# Fitting a minibinder to a helical face of RelE

This site on the bacterial addiction module toxin RelE posed a problem of mixed chemistry. Lysines, arginines, histidines and a glutamate lay among methionines, small aliphatic groups and a tyrosine, so a binder had to cover nonpolar surface while accommodating nearby charges.

Target sequence: MSAMKLIEITDAAKNDMRLLPSGQLKKVHEFIYHKLSRRTKPMDEYEDTYRVKANFFKCNIESLSIYFEKEPRGKLIIARITAKTGPY

Starting minibinder, 91 residues: MEEKIEKIYKLADKTFDEMPKKGEQVDVLLILFNISFYVEIKLEKGKKVTEEELKKVLIEIRKENGIPDKKEIKDFISKKFIPKVIKILNN

A model of the two together, with the target as the first chain:
Amino acid sequence: MSAMKLIEITDAAKNDMRLLPSGQLKKVHEFIYHKLSRRTKPMDEYEDTYRVKANFFKCNIESLSIYFEKEPRGKLIIARITAKTGPY
Amino acid sequence: MEEKIEKIYKLADKTFDEMPKKGEQVDVLLILFNISFYVEIKLEKGKKVTEEELKKVLIEIRKENGIPDKKEIKDFISKKFIPKVIKILNN
């Protein structure tokens, strides 16, 4: 499968990103492509990541939360990027 | 190999800082990091990556993500980023 089909950034997430300072944008992109997408364990086994429902997760990175879906076939879909609003 | 991958992601970060137009930040970052990710996956599979291949990948990423075909962005990435990625891979 093409690497380009392993990660989808939704229009909603792109719009969320347009509101972020460039320093945060770089950190978010590096985390998504180099860290989050490369995880091999179940997402809820990582201390920074919480299951919201079924295959949908919230991952905390510094002052931000990344909401994403991990499909059974391995595709990562980034749904939203928001300010962190608590430990969860 | 891990060291080369880290250098490529750092190069993507540096290349973004050198881009002159801030209104296109999300699109530029998506392209740079998606190319870096493509290279990472290829290397982990023991596959060879060429400069010509990455230029095609740039086009595919742009089309799949609805990113406008802007010559200035394409030329900057093709001339400043992609060749340097290949240099890292060949060292």

All structures were modelled, and every effect on binding was judged from those predicted interfaces rather than measured. Each mutant was compared with the parent, the best design at that point.

## The charged edges

The Glu40Gly mutant was predicted to bind far worse. On binder helix 2, Glu40 had hydrogen-bonded to target His34 and formed a salt bridge with target Arg38. Glycine kept neither interaction and may also have loosened the helix.

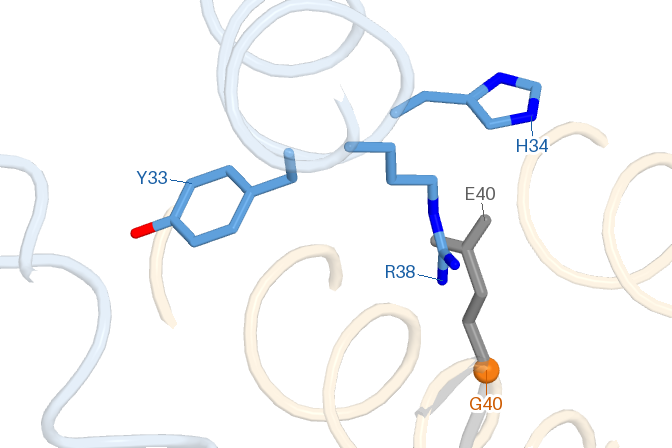
Glu40Gly, with the old side chain in gray, the new residue in orange and target Tyr33, His34 and Arg38 in blue. In every panel, a dashed line is a polar contact in that particular model; a bond that most other predictions lack is treated as absent in the text.

Asp13Gly was predicted to be beneficial, and this mutant became the parent. On helix 1, Asp13 had formed a salt bridge with target Lys26, which glycine only grazed. Binder Asp17, already paired with that lysine, now also packed against it. One well-placed carboxylate may have been enough there.

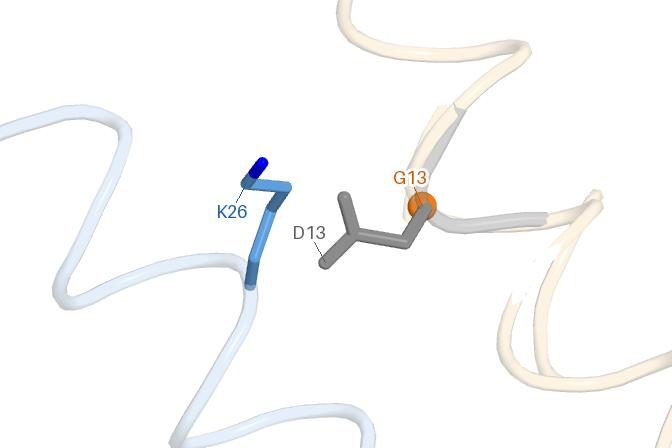
Asp13Gly beside target Lys26.

Asp17Trp + Leu30Gln + Glu60Asn was expected to be a much weaker binder. In the parent, these positions had met target Lys26, Ile9 and Met4, respectively. The mutant could not be placed reliably, so losing the remaining salt bridge to Lys26 was only a possible cause.

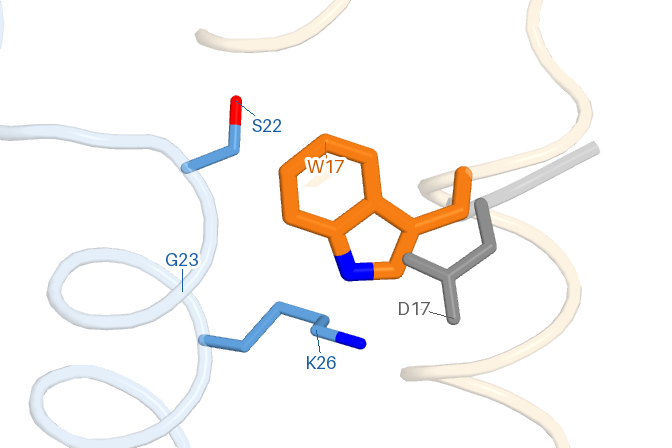
Asp17Trp, overlaid on the parent's pose, near target Ser22, Gly23 and Lys26.

## Around target Tyr33 and Met4

Tyr9Arg + Phe37Tyr was predicted to bind worse. Arg9, on helix 1, gained a salt bridge to target Glu30 but gave up the ring's packing against target Tyr33. On helix 2, Tyr37 lost phenylalanine's contacts with target Leu6 and Arg38. The new charge pair apparently did not make up for these losses, though either mutation could have been responsible.

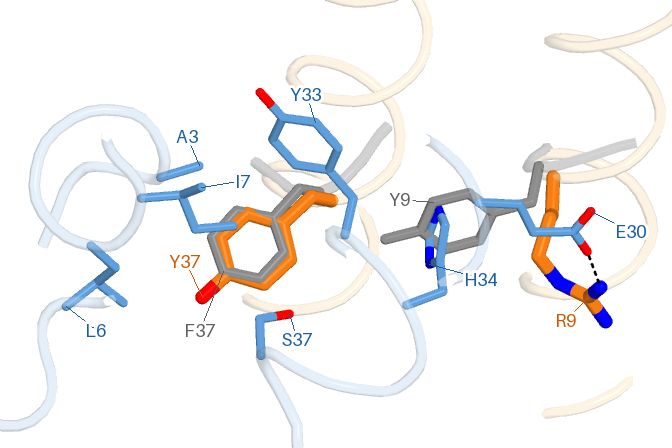
Tyr9Arg + Phe37Tyr among target Leu6, Glu30, Tyr33 and His34.

Gly13Tyr + Phe37Met + Glu60Asp was predicted to be strongly deleterious. It put bulk near target Lys26, removed a ring nestled against target Ala3, Ile7 and Tyr33, and shortened a side chain touching target Met4. No trustworthy complex emerged to show which change mattered.

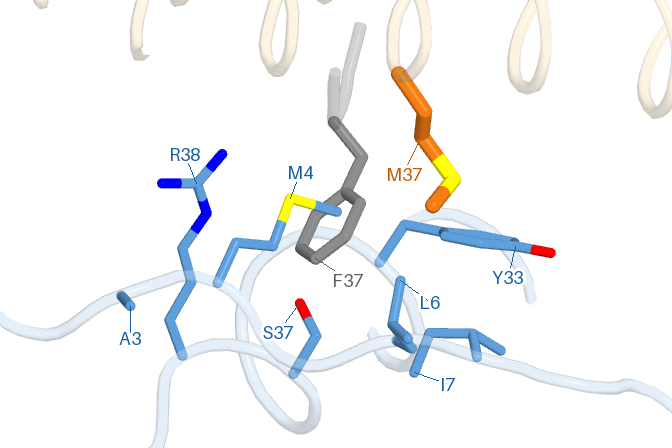
Phe37Met near target Ala3, Leu6, Ile7 and Tyr33.

Val57Ala was predicted to be neutral and was not kept. Valine on helix 3 had rested against target Met4, which alanine scarcely reached, suggesting that this contact contributed little.

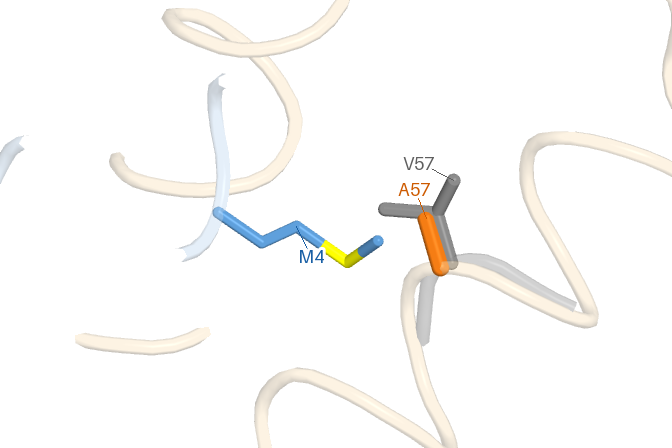
Val57Ala beside target Met4.

With Phe16Val + Ile61Lys, the design was predicted to bind much worse. Binder Phe16 had covered target Ser22 and Lys26, while Ile61 lay against target Met4. Shrinking the ring or charging a nonpolar contact could each have been costly, but the mutant's position was too uncertain to tell.

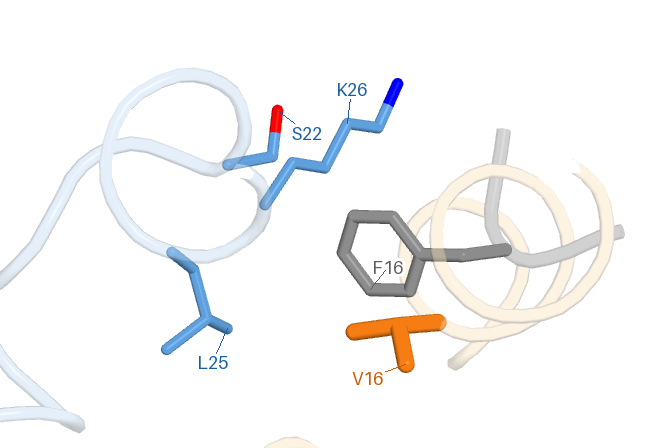
Phe16Val near target Ser22, Leu25 and Lys26.

Asn34Met + Lys74Ser was expected to be a stronger binder, and both mutations were carried forward. On helix 2, Met34 gave up asparagine's hydrogen bond to target Tyr33 but still lay against that ring and also reached target Met4. The added nonpolar contact may have helped. Position 74, on helix 4, had no lasting target contact before or after, but its effect was not isolated.

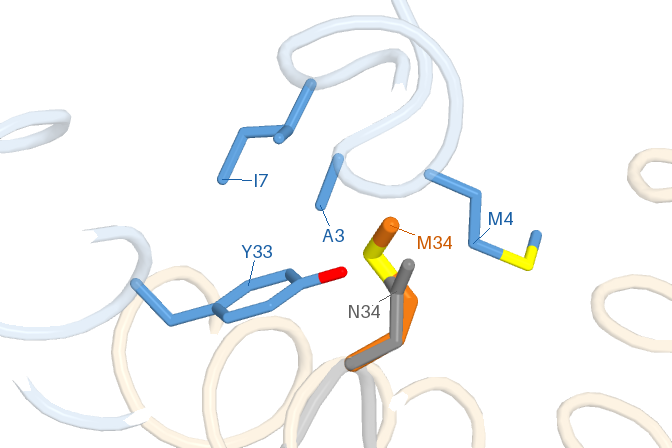
Asn34Met among target Ala3, Met4, Ile7 and Tyr33.

## Binder helices 1 and 2

Leu30Gln + Phe37Lys + Leu89Ile was predicted to bind better and became the parent. Binder Gln30 exchanged leucine's contact with target Ile9 for a hydrogen bond to target Lys14. Lys37 lost most of the ring's packing but still touched target Ala3, and it hydrogen-bonded to target Ser37 and the backbone of target Tyr33. Lysine's nonpolar stem and polar tip may suit this spot, despite the like charge of target Arg38 nearby.

Position 89 made no stable target contact. Elsewhere, binder Glu2 gained a salt bridge to target Arg38, binder Gln25 hydrogen-bonded to target Ser22, and binder Glu6 no longer sat close to the acidic target Glu30. No single mutation could be credited.

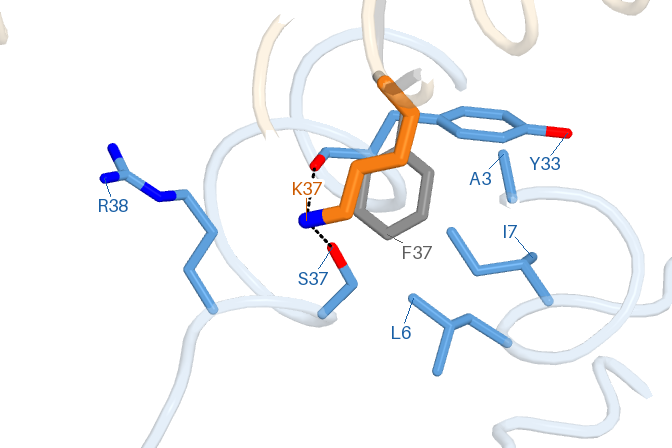
Phe37Lys among target Ala3, Tyr33, Ser37 and Arg38.

Tyr9Trp gave a design expected to be a far weaker binder. Both rings packed against target Tyr33 and His34, but tryptophan hydrogen-bonded to His34, whereas tyrosine had bonded to the Tyr33 backbone. Binder Asp17 also stopped packing against target Lys26. The backbone bond, or the fit of the smaller ring, probably mattered.

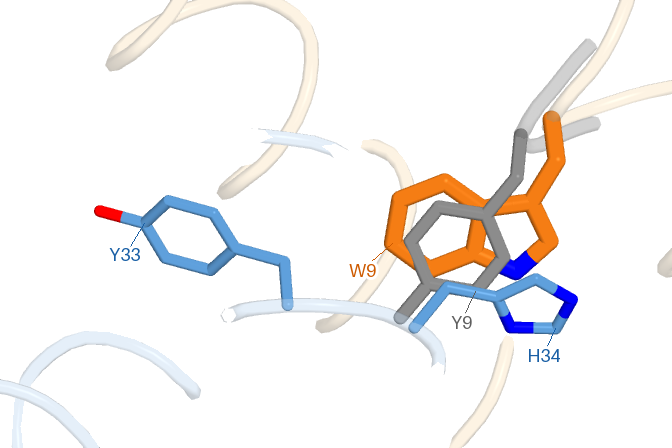
Tyr9Trp against target Tyr33 and His34.

Met34Ser was predicted to bind about as well as the parent, so methionine stayed. Serine lost the packing against target Met4 and Tyr33 but hydrogen-bonded to the latter, and binder Glu24 gained packing against target Arg18. Methionine's bulk therefore seemed dispensable in this background.

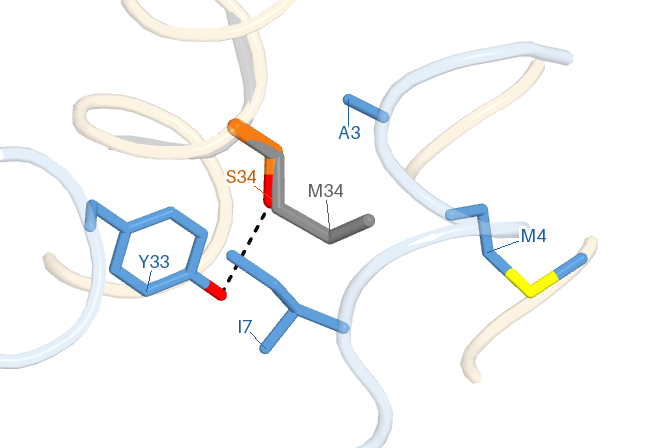
Met34Ser near target Met4, Ile7 and Tyr33.

The pair Lys37Arg + Asn65Asp was predicted to be highly deleterious. Binder Arg37 kept the hydrogen bond to target Ser37 and remained near target Arg38, but lost the contacts with target Ala3 and the Tyr33 backbone. It may have paid the same electrostatic price as lysine for a poorer fit. Position 65, on helix 3, only brushed the target in either form, though its new charge could also have contributed.

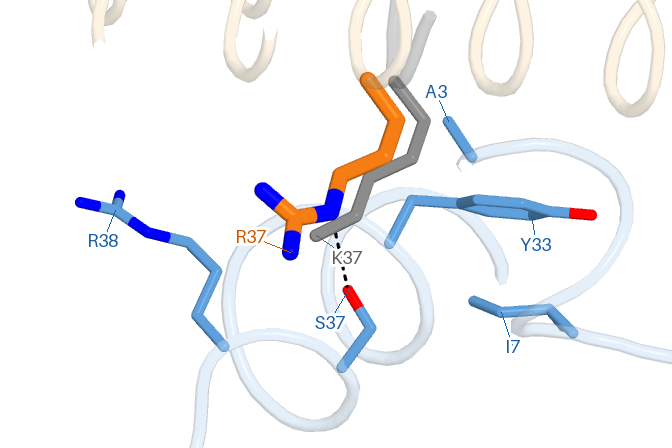
Lys37Arg near target Ala3, Tyr33, Ser37 and Arg38.

## Along the target helix from Ser22 to Arg38

Glu24His + Phe33Tyr + Lys37Tyr was expected to be a weaker binder. His24, in a binder loop, lost glutamate's salt bridge to target Arg18. Binder Tyr37 packed against target Ile7, Tyr33 and Ser37 without lysine's hydrogen bonds, and the bridge from binder Glu2 to target Arg38 disappeared. The ring at binder position 33 kept its partners, making the lost polar interactions the likelier explanation.

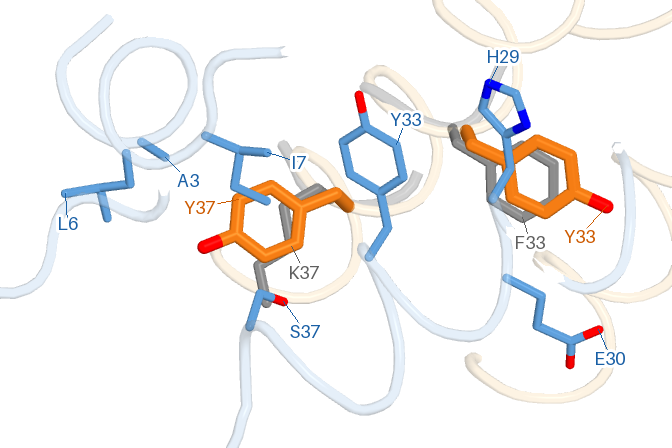
Phe33Tyr + Lys37Tyr among target Ile7, His29, Glu30, Tyr33 and Ser37.

Glu2Trp + Asp17Trp + Phe33Asp was predicted to bind far worse. The tryptophans removed salt bridges to target Arg38 and Lys26, although Trp17 spread over target Ser22, Gly23 and Lys26. Binder Asp33 hydrogen-bonded to target His29 but lost the ring's packing there and against target Glu30, a probably unwelcome neighbour for another acid. Any of these changes could have hurt.

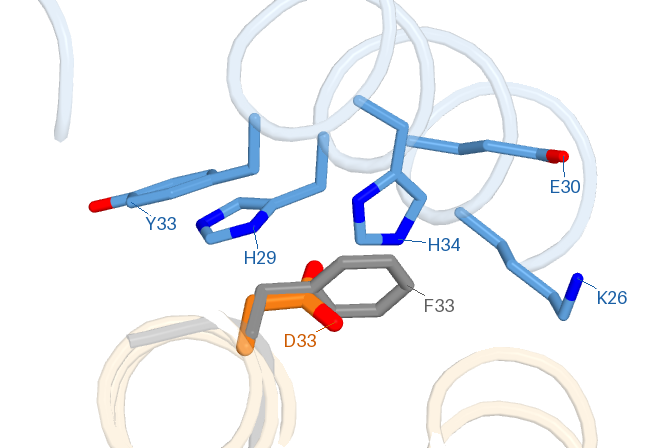
Phe33Asp facing target His29, Glu30 and Tyr33.

Together, Phe16Asp + Lys37Pro were predicted to be severely deleterious, and no dependable binding geometry was found. Aspartate removed the ring that had covered target Ser22 and Lys26. Proline could not supply lysine's hydrogen bonds and may have distorted helix 2.

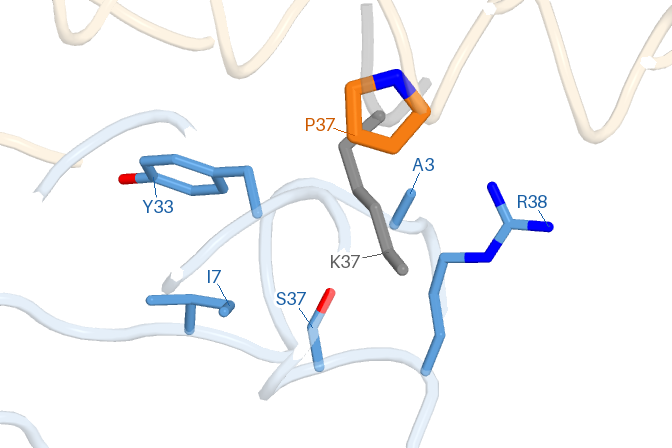
Lys37Pro near target Ala3, Tyr33 and Ser37.

The Tyr9Ala + Met19Phe + Met34Tyr mutant was predicted to bind worse. Binder Ala9 still touched target His34 but lost both the packing and the backbone hydrogen bond at target Tyr33. Binder Tyr34 also left that residue, lying against target Ala3 and Met4, while loop position 19 made no persistent target contact. A looser hold on target Tyr33 was a plausible cause.

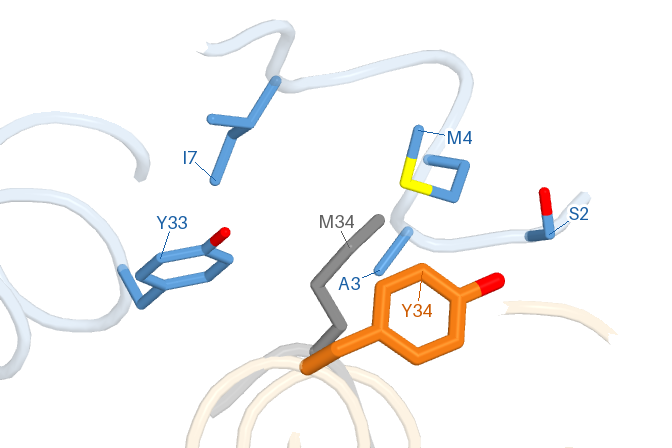
Met34Tyr among target Ala3, Met4 and Tyr33.

## The whole interface

The best design carried Asp13Gly + Leu30Gln + Asn34Met + Phe37Lys + Lys74Ser + Leu89Ile. It was predicted to bind far better than the starting design, with a confidently modelled interface.

Its sequence: MEEKIEKIYKLAGKTFDEMPKKGEQVDVLQILFMISKYVEIKLEKGKKVTEEELKKVLIEIRKENGIPDKKEISDFISKKFIPKVIKIINN

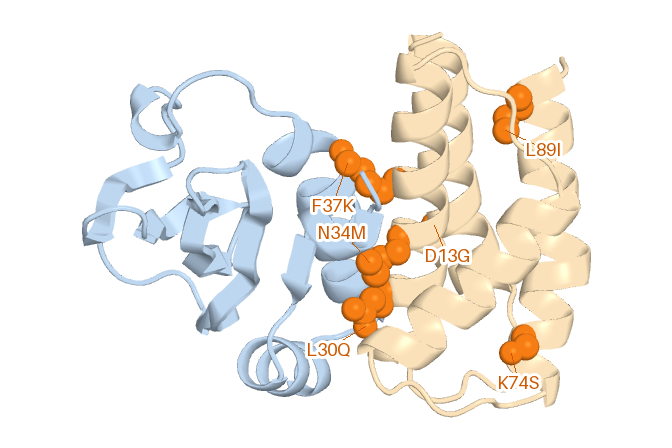
The final complex, with the target in pale blue, the binder in pale orange and side chains that differ from the start as orange spheres.

The predictions favored a binder that laid rings along the target helix and met the surrounding basic residues with acids. Single mutations gave the clearest support to binder Tyr9, which bonded to the backbone of target Tyr33, and to binder Glu40, opposite target Arg38. Combined mutations suggested keeping binder Phe16, Phe33 and Ile61 for packing, and Glu2, Asp17 and Glu24 for pairing with target Arg38, Lys26 and Arg18, respectively. Binder Val26 and Leu29 also packed against the target but were never varied.

At binder position 37, the favored design had a lysine that hydrogen-bonded to both a side chain and the backbone of the target, accompanied by Gln30 facing target Lys14. Glycine was preferred to aspartate at position 13, while position 34 accepted methionine or serine and position 57 valine or alanine. The predictions argued against tryptophan at position 9 and glycine at position 40. Less directly, they also disfavored replacing the paired acids with aromatic residues, the packing rings with aspartate, or Lys37 with arginine, tyrosine or proline.